Researcher: The target is the divalent-cation tolerance protein CutA from the Alteromonas/Salinimonas group.

Target sequence: MTIKLILCTVPNEDVANDIAYALLQNKLAACVNIIKGIRSVYEWQGKIETDTECQLIIKTNTQKVLQAYEKVSKLHPYDVPEWLELNAEASHAYGHWLQATLQ

Starting antibody Fv, numbered sequentially along each chain: VH: QVQLVQSGAEVKKPGASVKVSCKASGYTFNLYFIHWVRQAPGQGLEWVGWINFLIGLPFYAQKFRGRVTMTRDTSISTAYMELSRLRSDDTAVYYCARVPMAVKKSNSILDPWGRGTLVTVSS VL: QAVLTQPPSVSGAPGQRVTISCTGSSSNIGADTNVHWYQQLPGTAPKLLIYENNKRPSGVPDRFSGSKSGTSASLAITGLQAEDEADYYCQSVVLYNKRIVFGGGTQLTVL

The predicted pose of the binder on its target:
């Protein structure tokens, strides 16, 4: 069963929790994993910057992913938040649970 | 030199609308946002809002929701703020200010500012 | 909504040090929130003075400095000069609403 798996980084745990709870409360994601302590290296204003961030893994479906993006875009502190959509094959049981949860 | 040149002063009656322009030069317009801030006579700074054109979402202060529209014209590097149903307490200097686009931790730094546009609303 | 609290006025003699406080809450001055400061001379637009808590843009003298601690920020001006007489505003953001908030402003008088 095909589901949507979203990679989205956030600056800290407070932001991670607020986004995760908002997505679940609005039935826009069935589950959000929060991975703490990732080190991000990137270019900003001509210099290489390093930050500590949290990685969200958002589990949703094709029907909800656009609304999930819109909700996160309003809540996310970055002007252009990371939003990488991957198609993933879920087991039948997990995919069934996910689809029923997002109803 | 980075500049924001605003349209001239306007005198309006209550109930009218005003559209203020902010023309940018000296930088790559599409790599920055424009925020709008007003200052009533003898008062402090009051944020009005901005539009994130990359995600298509406006962000307006609550007191202006339903009365303000912010747009842009990339072909002439110009941002606009339109305020409708004007009241006497909308009399203020309206500033535009440039804000860098952040893909990581946001830094809503207002630099530079336009010189301001005085909007006077009198009956 | 909470406005950042600044003293309405401060004063100092030439050559002295003054500080201007900016007090907020965890919702507007938090660990991951930067504070910026603006100088507004009479009859002019605001000008960026301090950004990202303690950084000076090019052209701002080093007698201006900023700091942030807890839910408060501070602007310090040493070697006070007559041209420093202006209004000073602190500014932060509310992360989840992508809103800018300003302090009420502080009028600095040079005696």
């Amino acid at each position: 069963m095909t589901i949507k798996l979203i990679l989205c980084t956030v600056p800290n745990e407070d932001v991670a929790n607020d986004i995760a709870y908002a997505l679940l409360q609005n039935k826009l994601a069935a589950c959000v994993n929060i991975i703490k302590g990732i080190r991000s290296v990137y270019e900003w204003q001509g210099k290489i910057e390093t930050d500590t961030e949290c990685q969200l893994i958002i589990k949703t479906n094709t029907q909800k992913v656009l609304q999930a993006y819109e909700k996160v875009s309003k809540l996310h502190p970055y002007d252009v938040p990371e939003w990488l959509e991957l198609n993933a094959e879920a087991s039948h049981a997990y995919g069934h649970w996910l689809q029923a949860t997002l109803q | 030199q980075v500049q924001l040149v605003q349209s001239g002063a306007e005198v309006k009656k209550p109930g009218a609308s005003v559209k203020v322009s902010c023309k940018a030069s000296g930088y790559t317009f599409n790599l920055y946002f424009i925020h709008w801030v007003r200052q009533a006579p003898g008062q402090g700074l009051e944020w009005v809002g901005w539009i994130n054109f990359l995600i298509g979402l406006p962000f307006y202060a609550q007191k202006f929701r339903g009365r303000v529209t912010m747009t842009r014209d990339t072909s002439i590097s110009t941002a606009y703020m339109e305020l409708s149903r004007l009241r006497s307490d909308d009399t203020a200097v309206y500033y535009c200010a440039r804000v860098p686009m952040a893909v990581k931790k946001s830094n809503s730094i207002l630099d530079p500012w336009g010189r301001g546009t005085l909007v006077t609303v009198s009956s | 909504q909470a406005v950042l609290t600044q003293p309405p006025s401060v004063s100092g003699a030439p050559g002295q040090r003054v500080t201007i406080s900016c007090t907020g809450s965890s919702s507007n001055i938090g660990a991951d929130t930067n504070v910026h400061w603006y100088q507004q001379l009479p009859g002019t637009a605001p000008k960026l003075l301090i950004y990202e808590n303690n950084k000076r843009p090019s052209g701002v003298p080093d007698r201006f400095s900023g700091s942030k601690s807890g839910t408060s920020a501070s602007l310090a001006i040493t070697g006070l000069q007559a041209e420093d007489e202006a209004d000073y505003y602190c500014q932060s953001v509310v992360l989840y609403n992508k809103r800018i908030v300003f302090g009420g402003g502080t009028q600095l008088t040079v005696l």

Modeller: Every structure and effect here is computed, not measured, with outcomes drawn from comparisons of predicted interfaces.

Researcher: How does a variant with glutamine in place of VH Ala102 and isoleucine in place of VL Tyr96 compare with the starting design?

Modeller: It is predicted to outperform it by far, and becomes the parent for further substitutions. The start has no reliable placement on the target. Now VH Gln102 makes a backbone hydrogen bond to target Asp79, and VL Ile96 rests against target Asp18 and Leu75. A compact hydrophobic side chain plausibly suits that leucine, but neither substitution can be credited alone.

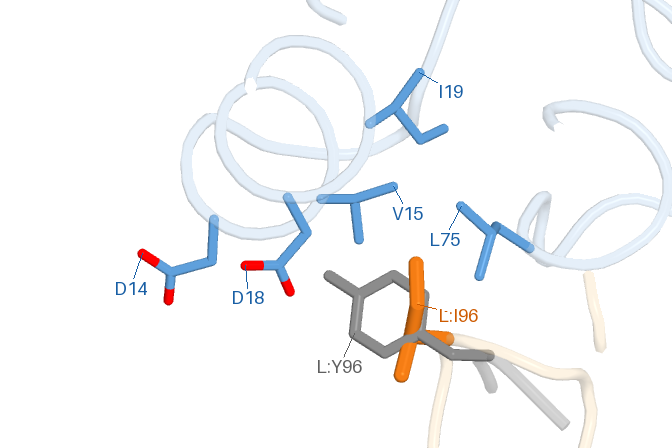
Isoleucine (orange) in place of VL Tyr96 (gray), with target residues including Val15, Asp18 and Leu75 in blue. These views use one predicted model apiece and draw its polar contacts as dashes; the text follows the consensus of the predictions, so the two can differ.

Researcher: Does arginine in place of VH Lys104 impair binding?

Modeller: No, predicted binding is left intact, and the parent stays. Both side chains lie against target Tyr42 and Tyr78 and pair with Glu53. Arginine adds a salt bridge to target Glu82 but loses a backbone hydrogen bond to Tyr78, perhaps an even trade.

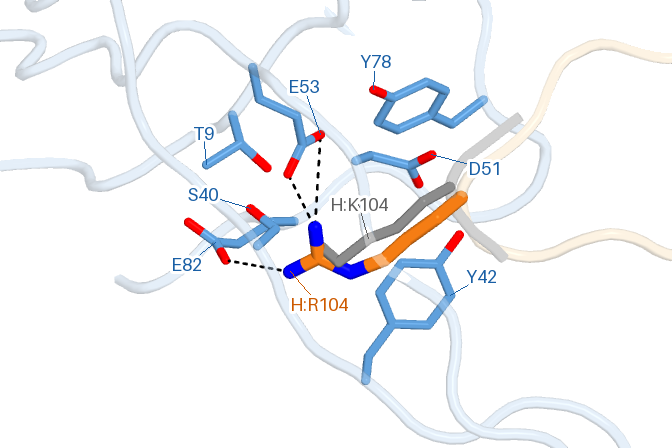
Arginine in place of VH Lys104, with target Tyr42, Glu53, Tyr78 and Glu82.

Researcher: Would you estimate that glycine in place of VL Asn97 strengthens, weakens or preserves binding?

Modeller: Strengthens, by this prediction, so glycine is carried forward. Either residue in this CDR-L3 position hydrogen-bonds to target Leu75, backbone to backbone. That unchanged contact doesn't explain the gain, though glycine may let the loop adopt the necessary shape with less strain.

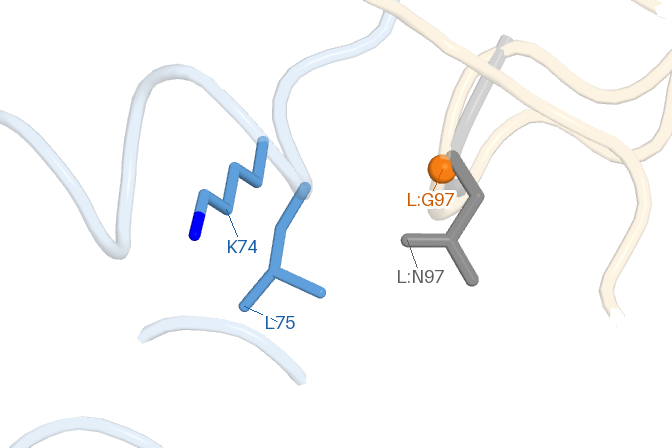
Glycine in place of VL Asn97, with target Lys74 and Leu75.

Researcher: Should arginine in place of VH Lys104 together with leucine in place of VH Ser106 be avoided?

Modeller: Not necessarily; the pair is modelled as neutral, and the parent is unchanged. Arginine keeps lysine's contacts with target Tyr42, Tyr78 and Glu53. Where serine only grazes target Pro77 and Tyr78, leucine settles against Pro11 and Tyr78, but this extra nonpolar contact brings no clear benefit.

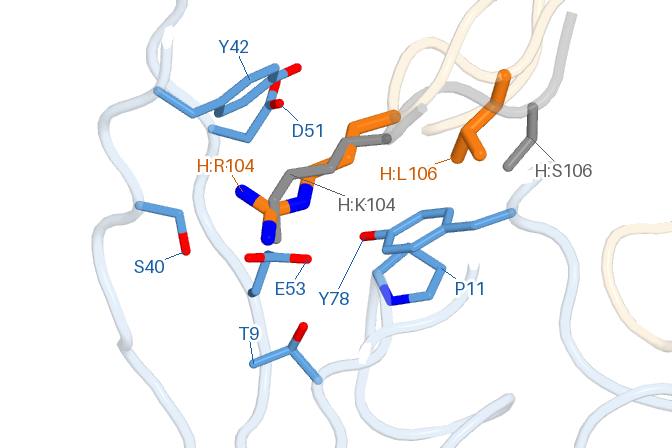
Arginine in place of VH Lys104 and leucine in place of VH Ser106, with target Pro11, Tyr42, Glu53 and Tyr78.

Researcher: Does leucine in place of VH Ser106 alone reduce affinity?

Modeller: No, it leaves predicted affinity about as it is, so the parent keeps serine. Leucine turns a glancing contact with target Pro77 into a firmer one. The position seems to accept either a small polar side chain or a larger hydrophobic one.

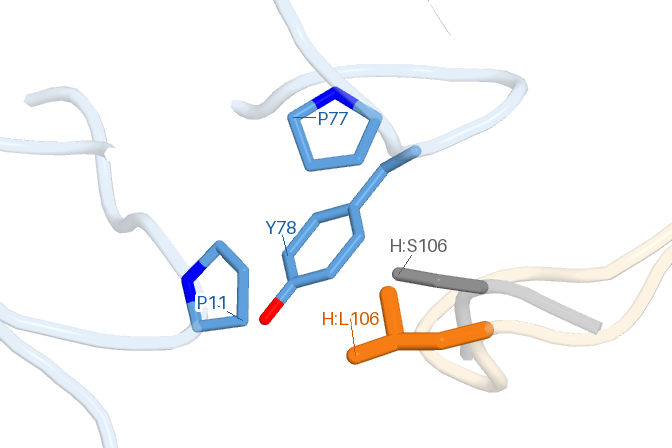
Leucine in place of VH Ser106, with target Pro11, Pro77 and Tyr78.

Researcher: How does a variant with tyrosine in place of VH Phe33 and asparagine in place of VH Leu57 compare with the parent?

Modeller: It falls far short in the prediction and is dropped. In the parent, VH Phe33 leans on target Asp79 and VH Leu57 on target Ser73, whereas the variant cannot be placed with confidence. Both substitutions add polar groups that may be costly to bury, but either could be responsible.

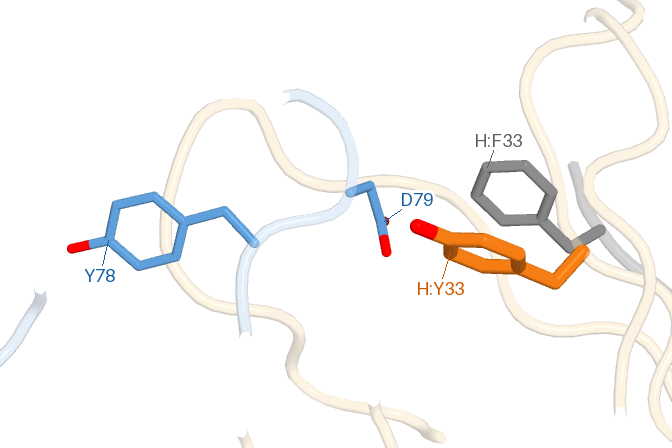
Tyrosine in place of VH Phe33, overlaid on the parent's pose, with target Tyr78 and Asp79.

Researcher: Is binding impaired by tyrosine in place of VH Leu54, glutamine in place of VH Leu57 and methionine in place of VL Lys98?

Modeller: Yes, predicted binding is severely impaired, and the parent stands. There, VH Leu54 and Leu57 touch target Val80 and Ser73 respectively, while VL Lys98 runs along target His76, Pro77 and Tyr78, hydrogen-bonding to the Tyr78 backbone. The variant has no dependable binding arrangement. Methionine's side chain cannot donate that bond, which may contribute, though its effect isn't isolated.

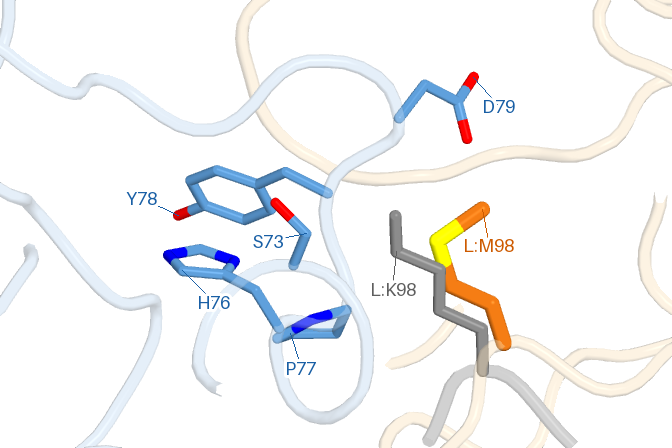
Methionine in place of VL Lys98, with target His76, Pro77 and Tyr78.

Researcher: What is your best estimate for valine in place of VH Leu57: is binding strengthened, weakened or preserved?

Modeller: Preserved, as computed, and the parent keeps leucine. The shorter CDR-H2 side chain meets target Lys74 instead of Ser73, and VH Leu54 loses its contact with target Val80. A smaller hydrophobic residue appears sufficient against this target helix.

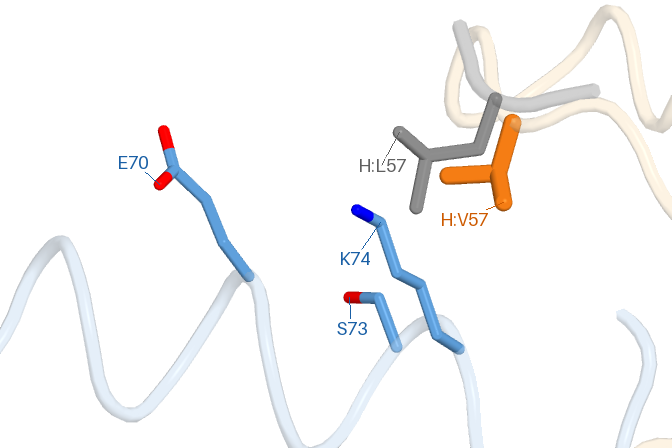
Valine in place of VH Leu57, with target Glu70, Ser73 and Lys74.

Researcher: Should one avoid combining, in VH, aspartate in place of Phe29, lysine in place of Leu31, arginine in place of Lys104 and leucine in place of Ser106?

Modeller: No, this boosts predicted binding, and all four enter the parent. VH Arg104 retains lysine's partners and adds a salt bridge to target Asp51, a hydrogen bond to Tyr42 and a backbone pairing with Val80. Its broad charged group suits neighbouring carboxylates. VH Leu106 sits on target Pro77, VH Trp50 gains target Lys74, and VH Leu57 gains target Glu70 and Lys74. Meanwhile VH Asn52, Leu54 and Met101 let go of target Asp79, Val80 and Trp44 respectively.

VH positions 29 and 31, in CDR-H1, make no lasting target contact before or after. Since the other two substitutions are neutral as a pair, one or both of these probably help indirectly.

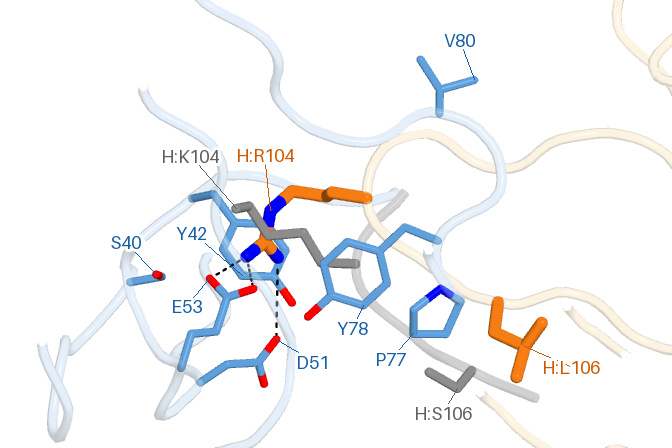
Arginine in place of VH Lys104 and leucine in place of VH Ser106, with target Tyr42, Asp51, Glu53, Pro77 and Val80.

Researcher: Does threonine in place of VH Pro58 reduce affinity?

Modeller: No, expected affinity is about the same, and proline stays. Both residues merely brush target Lys74, so there seems little for the side chain to change. VH Arg104 loses its packing against target Tyr78 without evident cost.

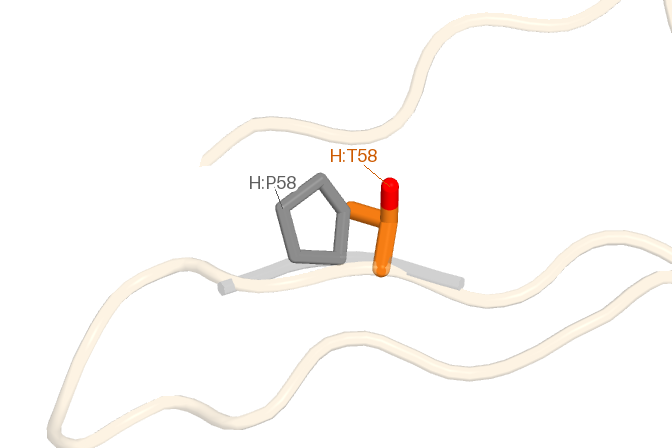
Threonine in place of VH Pro58, with no target residue near enough to show.

Researcher: How does aspartate in place of VL Gly97 compare with the parent?

Modeller: Its predicted affinity falls far short, so glycine remains. The backbone hydrogen bond to target Leu75 disappears, leaving aspartate only skimming Lys74 and Leu75. VL Lys98 gains a bond to the target Ser73 backbone, but VH Arg104 loses its hydrogen bond to target Tyr42 and its contact with Tyr78, and VL Asp32 loses its bond to target Asn12. Aspartate may distort the loop enough to unsettle both chains.

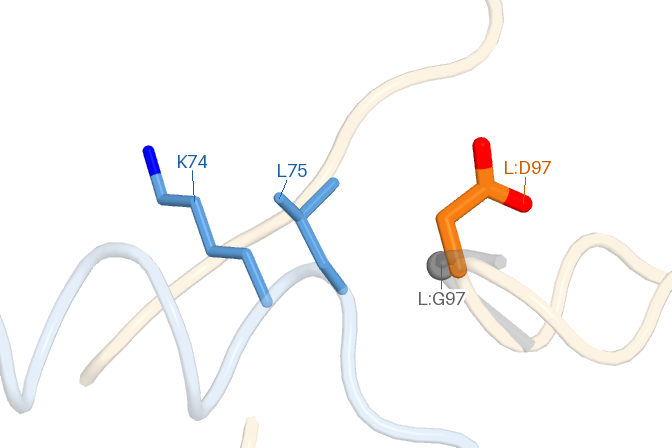
Aspartate in place of VL Gly97, with target Lys74 and Leu75.

Researcher: Does glutamate in place of VL Gly97 impair binding?

Modeller: Yes, modelled binding is impaired, though less than with aspartate, and the parent stays. Glutamate keeps the backbone bond to target Leu75 and also lies against that residue. However, VL Asp32 and Leu95 lose target Asn12 and Val15 respectively. The longer side chain may hold its charge farther from the loop backbone, yet glycine does better than every alternative tried here.

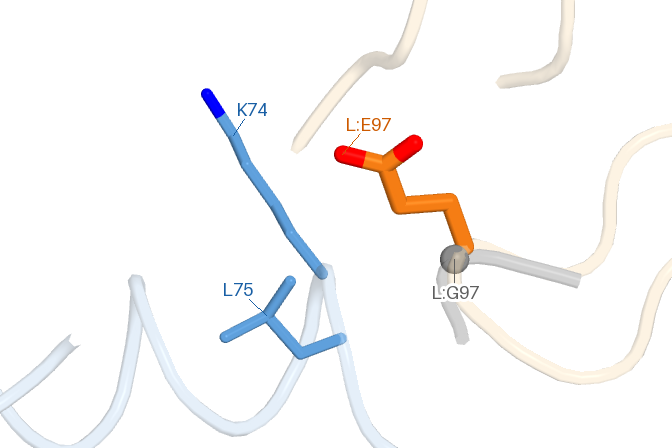
Glutamate in place of VL Gly97, with target Lys74 and Leu75.

Researcher: In VH, do tyrosine in place of Ile55, tyrosine in place of Leu57 and threonine in place of Leu106 strengthen, weaken or preserve binding?

Modeller: They weaken it greatly, by this prediction, and are discarded. VH position 55 loses its faint contact with target Tyr69 and Ser73. VH Tyr57 reaches only target Lys74, where leucine also covers Glu70 and Ser73. VH Thr106 stays on target Pro77 and adds a bond to its backbone. Elsewhere, VH Trp50 leaves target Lys74, and VH Arg104 loses its bond to target Tyr42 and its contact with Tyr78. The rings may be too bulky against the helix, though the three effects cannot be separated.

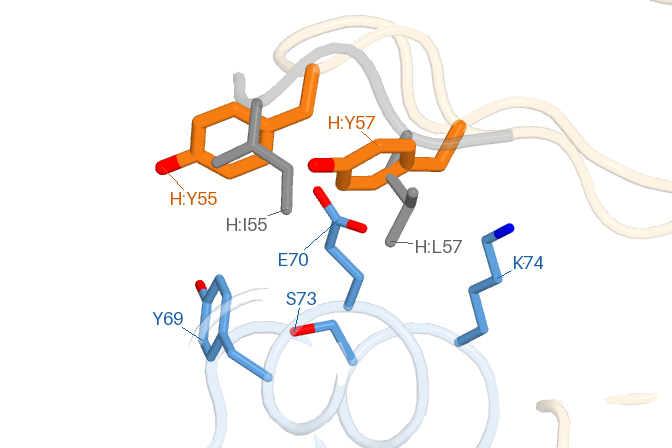
Tyrosines in place of VH Ile55 and Leu57, with target Tyr69, Glu70, Ser73 and Lys74.

Researcher: Should a variant with valine in place of VH Leu57, threonine in place of VH Pro58 and lysine in place of VH Pro100 be avoided?

Modeller: No, it boosts computed binding and becomes the parent. Valine keeps leucine's contacts with target Glu70, Ser73 and Lys74, and threonine makes a backbone hydrogen bond to that lysine, which proline only brushes. VH Ile55 now meets target Tyr69, and VL Lys98 bonds to the target Ser73 backbone. In exchange, VH Arg104, VL Asp32 and VL Leu95 lose target Tyr78, Asn12 and Val15 respectively.

VH Lys100, like the proline it replaces, scarcely reaches target Asp79, although their opposite charges could help. Valine and threonine are each neutral alone in earlier variants, so the gain may come from lysine or from the combination.

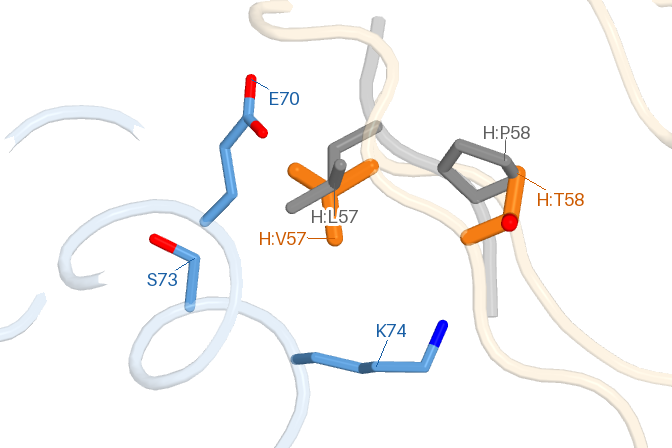
Valine in place of VH Leu57 and threonine in place of VH Pro58, with target Glu70, Ser73 and Lys74.

Researcher: Is affinity reduced by aspartate in place of VH Met101, methionine in place of VH Arg104 and tyrosine in place of VH Asn107?

Modeller: Yes, predicted affinity drops sharply, and the parent is kept. No trustworthy complex emerges for this variant. In the parent, VH Met101 lies against target Asp79 and Val80, VH Arg104 pairs with target Asp51 and Glu53, and VH Asn107 makes a backbone bond to target Asp79. Adding a negative charge and removing a positive one probably suits this acidic surface poorly, but no single substitution can be blamed.

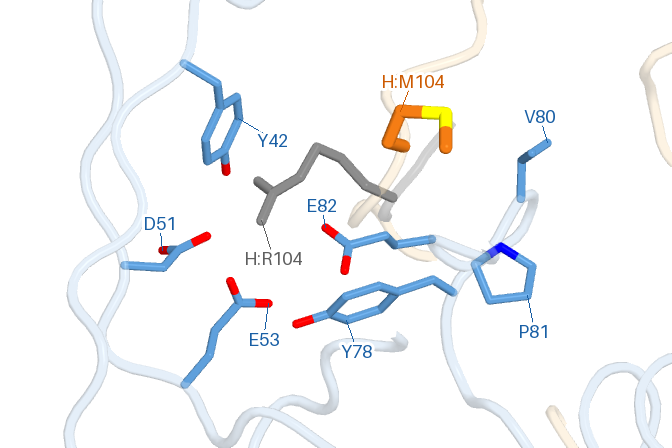
Methionine in place of VH Arg104, with target Tyr42, Asp51, Glu53 and Val80.

Researcher: How does tryptophan in place of VL Lys98 compare with the parent?

Modeller: It is predicted to fall far short and is not adopted. Lysine rests on target Pro77 and hydrogen-bonds to the backbone of Ser73 and His76, while with tryptophan the antibody's placement becomes uncertain. A slender chain ending in an amine can reach backbone carbonyls that a large, rigid ring probably cannot.

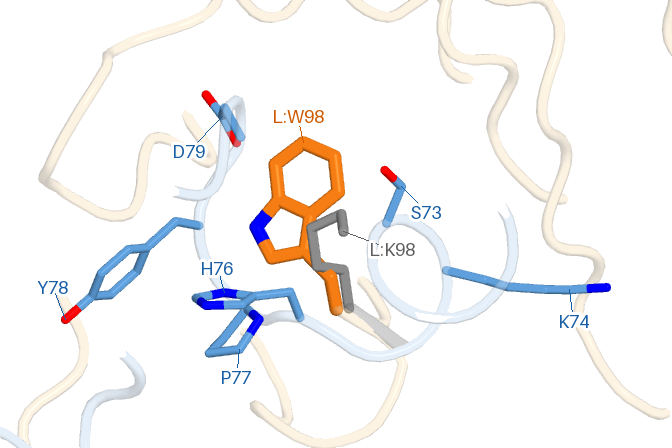
Tryptophan in place of VL Lys98, with target Ser73, His76 and Pro77.

Researcher: Which design is best overall?

Modeller: The current parent, with VH Asp29, Lys31, Val57, Thr58, Lys100, Gln102, Arg104 and Leu106, plus VL Ile96 and Gly97. It is predicted to bind far better than the start, through a confidently modelled interface.

Its sequence: VH: QVQLVQSGAEVKKPGASVKVSCKASGYTDNKYFIHWVRQAPGQGLEWVGWINFLIGVTFYAQKFRGRVTMTRDTSISTAYMELSRLRSDDTAVYYCARVKMQVRKLNSILDPWGRGTLVTVSS VL: QAVLTQPPSVSGAPGQRVTISCTGSSSNIGADTNVHWYQQLPGTAPKLLIYENNKRPSGVPDRFSGSKSGTSASLAITGLQAEDEADYYCQSVVLIGKRIVFGGGTQLTVL

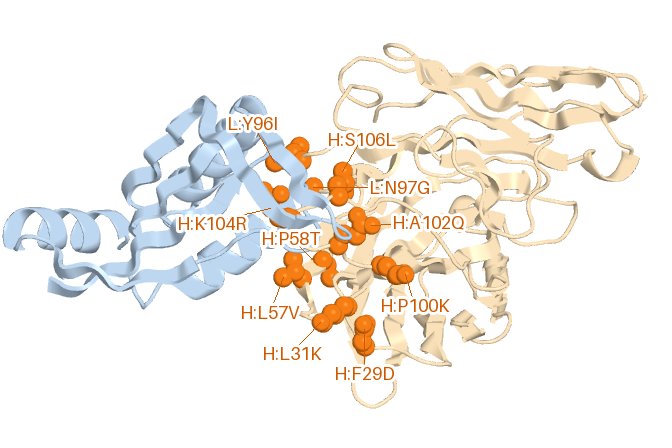
The whole final complex, with the target pale blue, the antibody pale orange and side chains that differ from the start as orange spheres.

Researcher: What does this target want from a binder?

Modeller: The predictions favor a CDR-H3 that follows the target's Pro77 to Val80 loop, with backbone hydrogen bonds to Asp79 and Val80 and hydrophobic contact from VH Met101, Val103 and Leu106. They favor long, positive side chains beside target Tyr42: VH Arg104 for target Asp51 and Glu53, and VH Lys105 for target Glu49.

Along the target's helices, they favor valine or leucine at VH 57, isoleucine at VL 96, glycine at VL 97 pairing with the target Leu75 backbone, and lysine at VL 98 reaching nearby carbonyls.

They argue against acidic residues at VL 97 and tryptophan at VL 98. Less certainly, because these substitutions come only in groups, they also disfavor polar or aromatic residues at VH 57 and a more negative CDR-H3.